Student: A leucine on a helix sits amid this site on a bacterial plasmid maintenance system killer protein.

The target is: MATESDEASPQGPDQERAPPLYRDKRTARFANGERVREFQAFEEQAKKRLLILSAAVSRQGLMLLPSNRFEALGGDRKGQFSIRINQQWRICFEWPERSPRPFNIEIVDYH

The starting nanobody is: QVQLQESGGGLVQPGGSLRLSCAASGTTVKYNNMGWYRQAPGKERELVASIMVSGSTLYAESVEGRFTISRDNVKNTLYLQMNSLKPEDTAMYYCRDPNSGSWGQGTQVTVSS

Modelled complex:
């Protein structure tokens, strides 16, 4: 149990909560083994790429696999990275240097 | 807290077999992606085999057909069956919960005549 400190002062913002592993419910459901209608046409490609991302120990490992076509994103997605599922669909994620793993992972229709 | 304890390593001759175990606590192997990794002296840690919640597996090309990842959800334990072992399989083997980023202590596998 935390002790009372700084008696009258309210506590400021607490430590930032860990970001979610997956950015959206559809990606999370897919990662948990559910069929997701929007991913049906490329389901096996998506499973393989997601497993590659999940198993990676560093961004550098992702960059060294040419089929990932690793990319740092700009514009509205600045701070994110992507690896490709196919010509249209990607997995987008955040992975700062000090993070032990990626987070906010999302399967995205990238026209 | 996630704790992972590898065991089952040892010295084996080429062509031999070993079964590695990773006993997990603080995480549930059935509901998490899990993986085996290895690090040989002077080399970077590399993926050996991974299993997703769905049961889908991925193997490094160098071990495909020889190694099998599996789990026992009752014992909350991850396994790596290693057959047809070669000297290049010599390494420290680690299990990992990629979602938490936790690693085990490792178990040494040495393949030598």
């Amino acid at each position: 149990m935390a002790t009372e400190s700084d008696e009258a002062s309210p506590q400021g913002p607490d430590q930032e909560r860990a970001p979610p592993l997956y950015r959206d419910k559809r990606t999370a459901r897919f990662a948990n083994g559910e069929r997701v209608r929007e991913f049906q046409a490329f389901e096996e490609q998506a499973k393989k790429r997601l497993l590659i991302l999940s198993a990676a120990v560093s961004r550098q490992g992702l960059m060294l696999l040419p089929s990932n076509r690793f990319e740092a994103l700009g514009g509205d997605r600045k701070g994110q990275f992507s690896i490709r599922i196919n010509q249209q669909w990607r997995i987008c994620f955040e992975w700062p240097e000090r993070s032990p793993r990626p987070f906010n992972i999302e399967i995205v229709d990238y026209h | 807290q996630v704790q992972l304890q590898e065991s089952g390593g040892g010295l084996v001759q080429p062509g031999g077999s070993l079964r590695l175990s990773c006993a997990a606590s603080g995480t549930t192997v059935k509901y998490n992606n899990m993986g085996w990794y290895r690090q040989a002296p002077g080399k970077e840690r590399e993926l050996v085999a991974s299993i997703m919640v769905s049961g889908s597996t991925l193997y490094a090309e160098s071990v495909e057909g020889r190694f099998t990842i599996s789990r026992d959800n009752v014992k909350n334990t991850l396994y790596l069956q290693m057959n047809s072992l070669k000297p290049e399989d010599t390494a420290m083997y680690y299990c990992r919960d990629p979602n938490s980023g936790s690693w085990g202590q490792g178990t040494q596998v040495t393949v030598s005549s």

Tutor: That is target Leu51, which the binder meets with Met52 and Leu58, numbering sequentially along each chain. All structures and binding changes here are computed, and none is confirmed by measurement.

Student: How do threonine in place of Tyr31 and lysine in place of Pro98 alter the binder's recognition of the target?

Tutor: Predicted recognition worsens greatly. Tyr31 has no steady contact, and Pro98 grazes target Ser54 and Arg101. The candidate cannot be placed reliably, perhaps because lysine brings positive charge near that arginine.

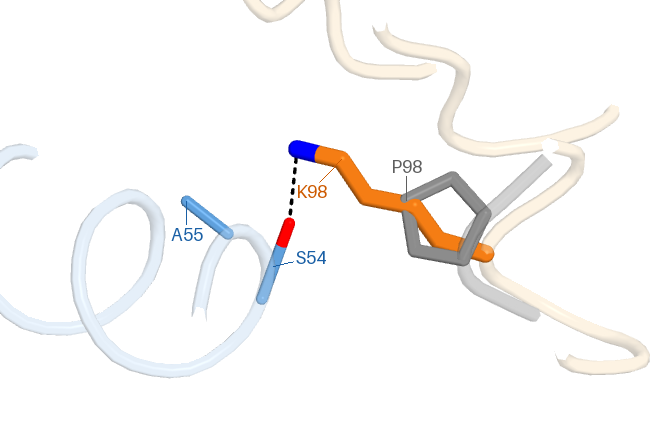
Lysine in place of Pro98 near target Ser54 and Ala55, with the old side chain gray, the new orange and the target blue. These views use one predicted model apiece and draw its polar contacts as dashes; the text goes by what most predictions agree on, which may be fewer bonds.

Student: What happens to affinity with leucine in place of Ser56 and valine in place of Leu58?

Tutor: Predicted affinity falls sharply. In CDR2, Ser56 skims target Lys47 and Leu51, while Leu58 rests against target Leu51 and Ile52. Valine may be too short for that hydrophobic patch, though no dependable pose emerges.

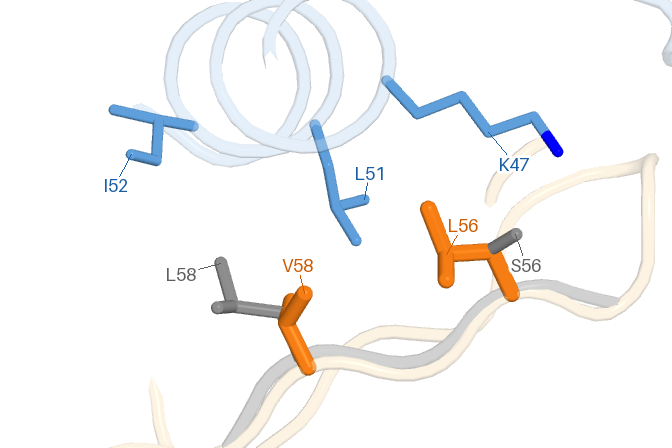
Leucine in place of Ser56 and valine in place of Leu58, overlaid on the earlier pose by target Lys47, Leu51 and Ile52.

Student: What about complex formation with leucine in place of Asn33 and lysine in place of Pro98?

Tutor: It is predicted to be strongly disfavoured. Leucine cannot make Asn33's hydrogen bond to target Ser54, and the docking becomes uncertain. Lys98 has now figured in two setbacks, though never alone.

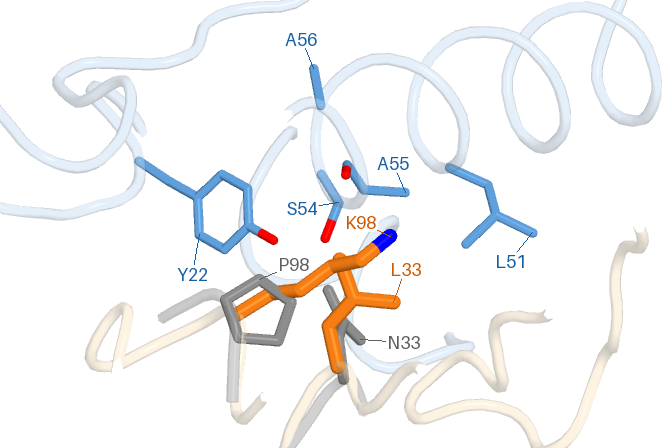
Leucine in place of Asn33 and lysine in place of Pro98, overlaid on the earlier pose near target Leu51 and Ser54.

Student: How does recognition change with valine in place of Leu58 and glutamine in place of Arg96?

Tutor: It is predicted to be much worse. Arg96, in CDR3, hydrogen-bonds to the backbone of target Ala56 and Pro100. Glutamine is shorter and uncharged, so it may miss them, but the pose is unresolved and Val58 could be responsible too.

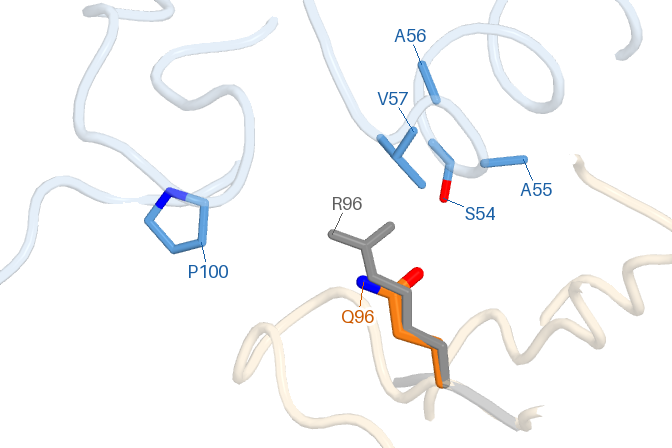
Glutamine in place of Arg96, overlaid on the earlier pose near target Ala56 and Pro100.

Student: And affinity, with aspartate in place of Asn33 and phenylalanine in place of Val53?

Tutor: Expected affinity falls. Aspartate adds charge where Asn33 bonds to target Ser54, and phenylalanine adds bulk where Val53 meets target Asn32. Without a trustworthy pose, either could be the cause.

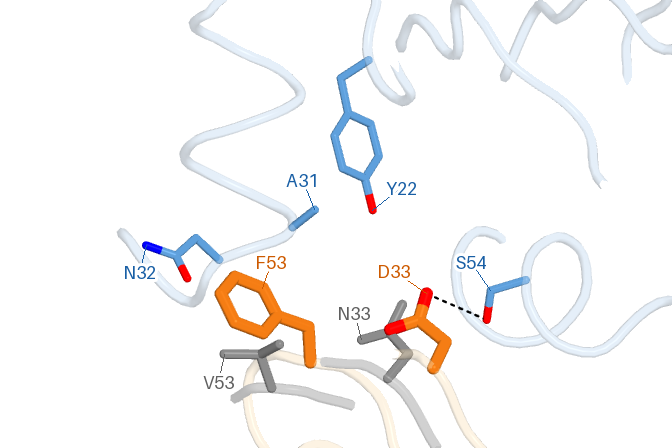
Aspartate in place of Asn33 and phenylalanine in place of Val53, near target Asn32 and Ser54.

Student: Do arginine in place of Asn99 and alanine in place of Ser100 affect complex formation?

Tutor: They are predicted to disfavour it heavily. Asn99 leans on target Leu21 and bonds through its backbone to target Arg101, which Ser100 brushes. No clear placement emerges; the two arginines might repel.

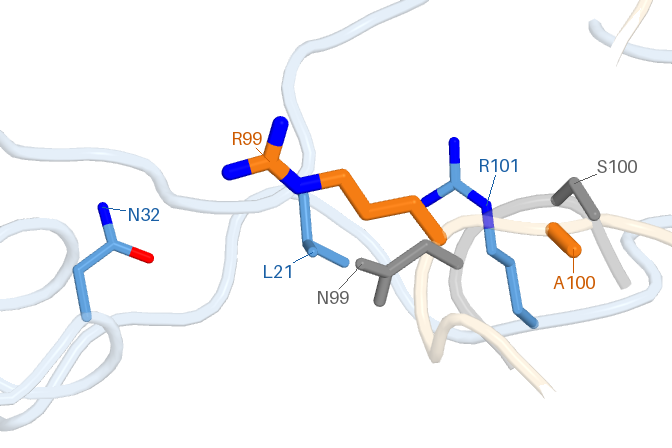
Arginine in place of Asn99 and alanine in place of Ser100, near target Leu21 and Arg101.

Student: What becomes of recognition with serine in place of both Leu58 and Arg96?

Tutor: Modelled recognition deteriorates badly, with no settled pose. Serine probably offers neither leucine's hydrophobic cover nor arginine's reach to the target backbone. The starting sequence remains the working design.

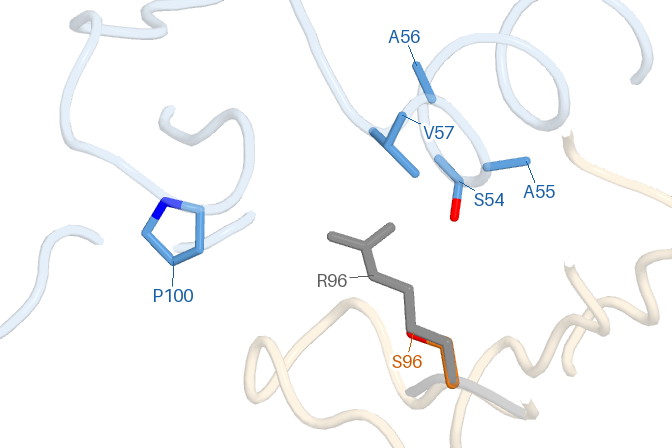
Serine in place of Arg96, overlaid on the earlier pose near target Ala56 and Pro100.

Student: Where does affinity go with isoleucine in place of Asn33 and proline in place of Val53?

Tutor: Predicted affinity rises, and this becomes the working design. In CDR1, Ile33 trades the hydrogen bond for close contact with target Leu51 and Ser54. Pro53 keeps valine's contact with target Asn32 and adds Ala31. Better nonpolar fit may explain the pair's gain.

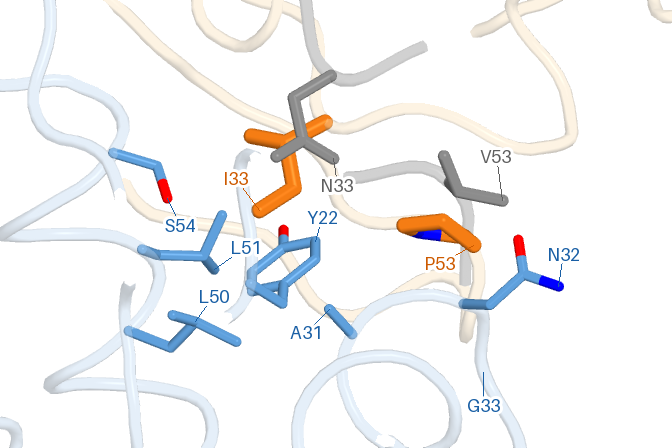
Isoleucine in place of Asn33 and proline in place of Val53, near target Ala31, Asn32, Leu51 and Ser54.

Student: How does complex formation respond to threonine in place of Tyr31 and alanine in place of Ser50?

Tutor: It is predicted to be strongly favoured, and both swaps join the working design. Ser50 only grazes target Leu51 and Ala55, whereas Ala50 nestles against Leu51. Thr31, like the tyrosine, just brushes target Asn32. Removing a hydroxyl beside a hydrophobic surface plausibly helps, though neither swap is isolated.

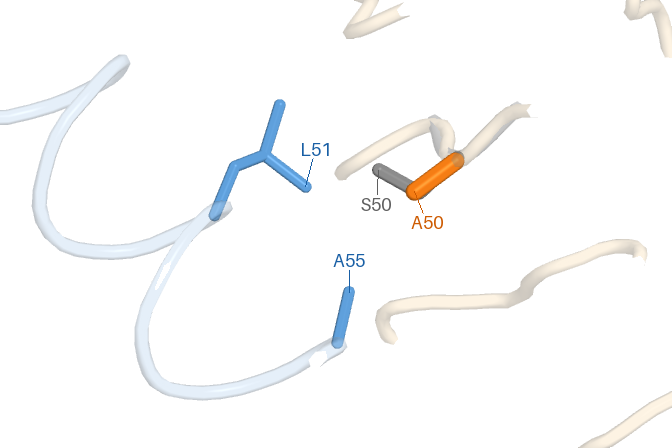
Alanine in place of Ser50, near target Leu51 and Ala55.

Student: How is recognition altered by alanine in place of Ile33 and threonine in place of Ala50?

Tutor: Predicted recognition worsens greatly. Ala33 loses target Leu51 and hardly reaches Ser54, while Thr50 meets target Ala55 instead of Leu51. Other contacts shift too, but uncovering that leucine seems the likely cost.

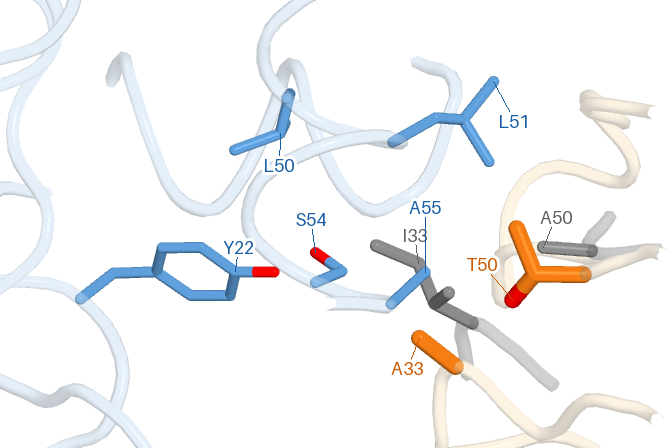
Alanine in place of Ile33 and threonine in place of Ala50, near target Leu51, Ser54 and Ala55.

Student: What happens to affinity with glycine in place of Arg96 and phenylalanine in place of Gly101?

Tutor: Computed affinity drops steeply. Phe101 presses on target Pro100, which Gly101 only skims, but Gly96 loses the hydrogen bond to that proline's backbone. The ring apparently cannot compensate.

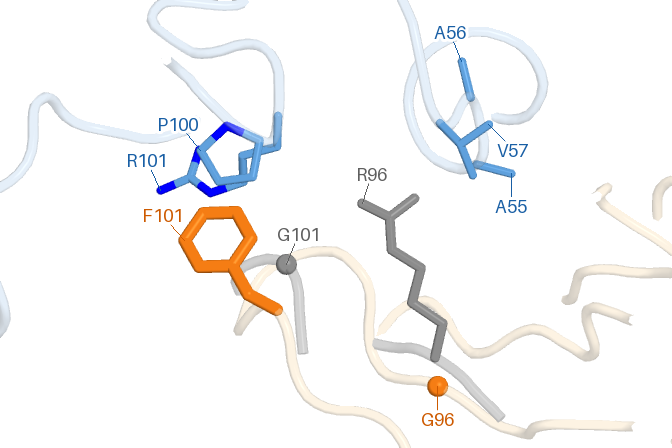
Glycine in place of Arg96 and phenylalanine in place of Gly101, near target Pro100 and Arg101.

Student: And complex formation, with phenylalanine in place of Ile33 and lysine in place of Gly101?

Tutor: It is predicted to be strongly disfavoured. Phe33 keeps target Leu51 and Ser54 and adds Ala55, while Lys101 remains peripheral. However, binder Asn99 loses both target Leu21 and Arg101. Added bulk or charge may displace CDR3.

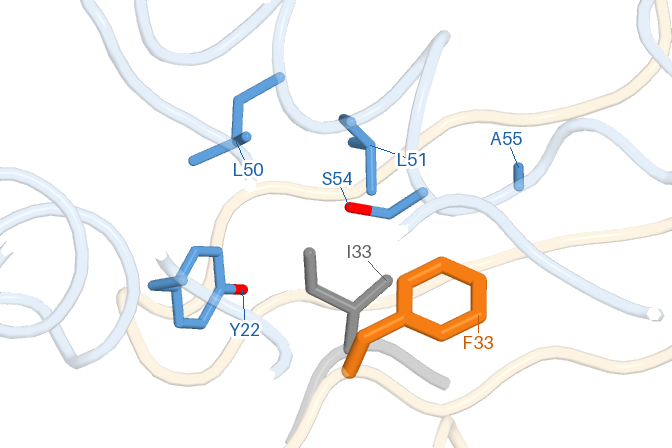
Phenylalanine in place of Ile33, near target Leu51, Ser54 and Ala55.

Student: What do asparagine in place of Pro98 and alanine in place of Gly101 do to recognition?

Tutor: Predicted recognition improves, so both enter the working design. Asn98 sits against target Ser54, as the proline does by this stage. Ala101 turns a glancing touch into firm contact with target Pro100 and Arg101, suggesting that a methyl group fits there, though either swap may contribute.

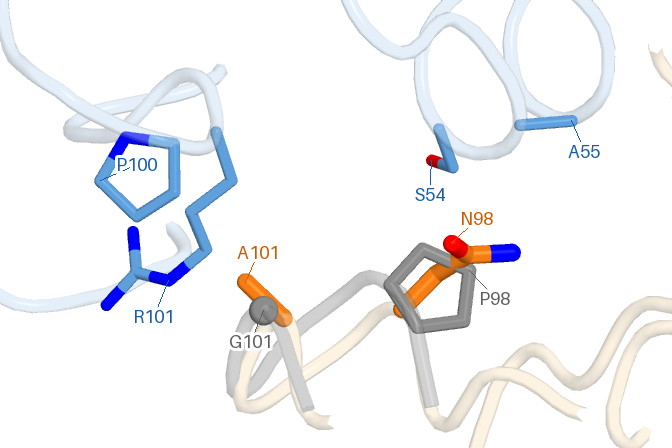
Asparagine in place of Pro98 and alanine in place of Gly101, near target Ser54, Pro100 and Arg101.

Student: How does affinity fare with alanine in place of Ser54 and proline in place of Arg96?

Tutor: Expected affinity falls a long way. Binder position 54 stays marginal, near target Gly33. Pro96 loses the bond to target Pro100, and binder Asn98, Asn99 and Ala101 also shed contacts, as though CDR3 had lost an anchor.

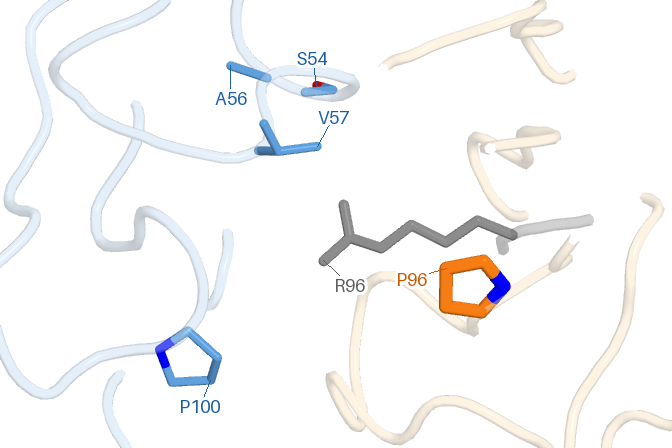
Proline in place of Arg96, near target Ala56 and Pro100.

Student: What of complex formation with asparagine in place of Ser54 and threonine in place of Ser56?

Tutor: It is predicted to be disfavoured. Both serines only skim the target, whereas Asn54 hydrogen-bonds to the backbone of target Phe30 and Ala31, and Thr56 lies against target Lys47 and Leu51. Binder Pro53 loses target Ala31, but the contacts do not readily explain the decline.

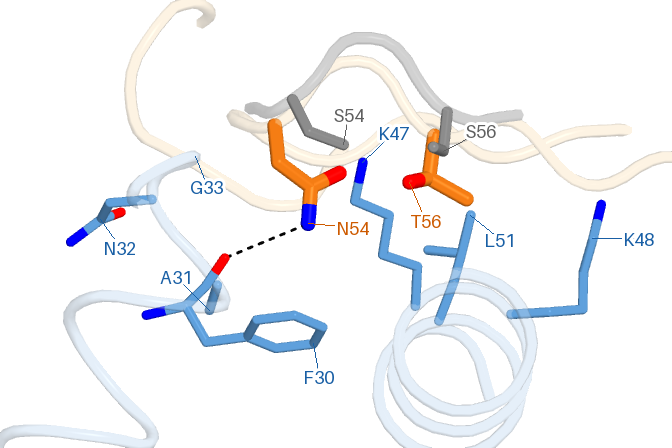
Asparagine in place of Ser54 and threonine in place of Ser56, near target Phe30, Ala31, Lys47 and Leu51.

Student: How do lysine in place of Ile33 and tyrosine in place of Leu58 alter recognition?

Tutor: Predicted recognition is far worse, with no reliable pose. Lysine puts charge where Ile33 meets target Ser54, and tyrosine may be too large for Leu58's spot on target Leu51 and Ile52.

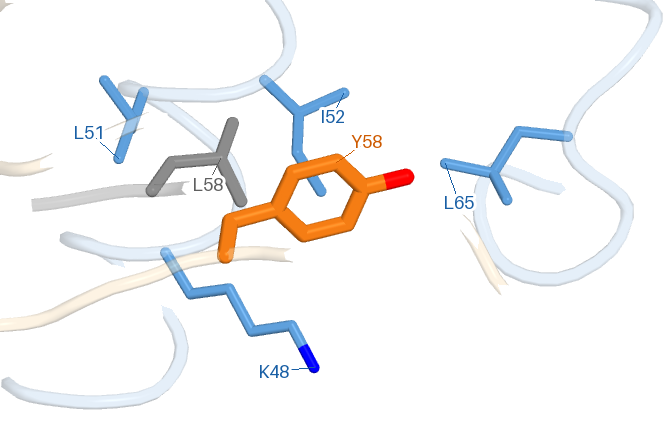
Tyrosine in place of Leu58, near target Leu51 and Ile52.

Student: Which design comes out best?

Tutor: The working design with Thr31, Ile33, Ala50, Pro53, Asn98 and Ala101. It is predicted to bind far better than the start, with a confidently modelled interface.

Its sequence is: QVQLQESGGGLVQPGGSLRLSCAASGTTVKTNIMGWYRQAPGKERELVAAIMPSGSTLYAESVEGRFTISRDNVKNTLYLQMNSLKPEDTAMYYCRDNNSASWGQGTQVTVSS

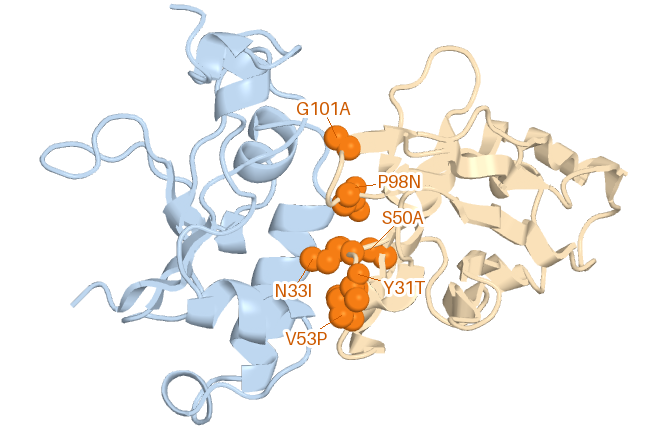
The final complex, with the target pale blue, the binder pale orange and the changed side chains as orange spheres.

Student: So what does this target want from a binder?

Tutor: The predictions favour closely fitting nonpolar side chains along its helix: binder Ala50, Met52 and Leu58 around target Leu51, and Ile33 against target Ser54. Nearby, compact Pro53 suits target Ala31 and Asn32. Framework Tyr37, Leu47 and Trp103, never varied, cover target Ala55 and Val57.

In CDR3, they favour Arg96 reaching the backbone of target Pro100, a small alanine at 101, and Asn99 meeting target Leu21 and Arg101.

They argue against replacing binder Arg96 or Leu58, putting charge or a large ring at 33, and adding positive charge at 98, 99 or 101. Since every swap comes paired, these remain inferences about individual positions.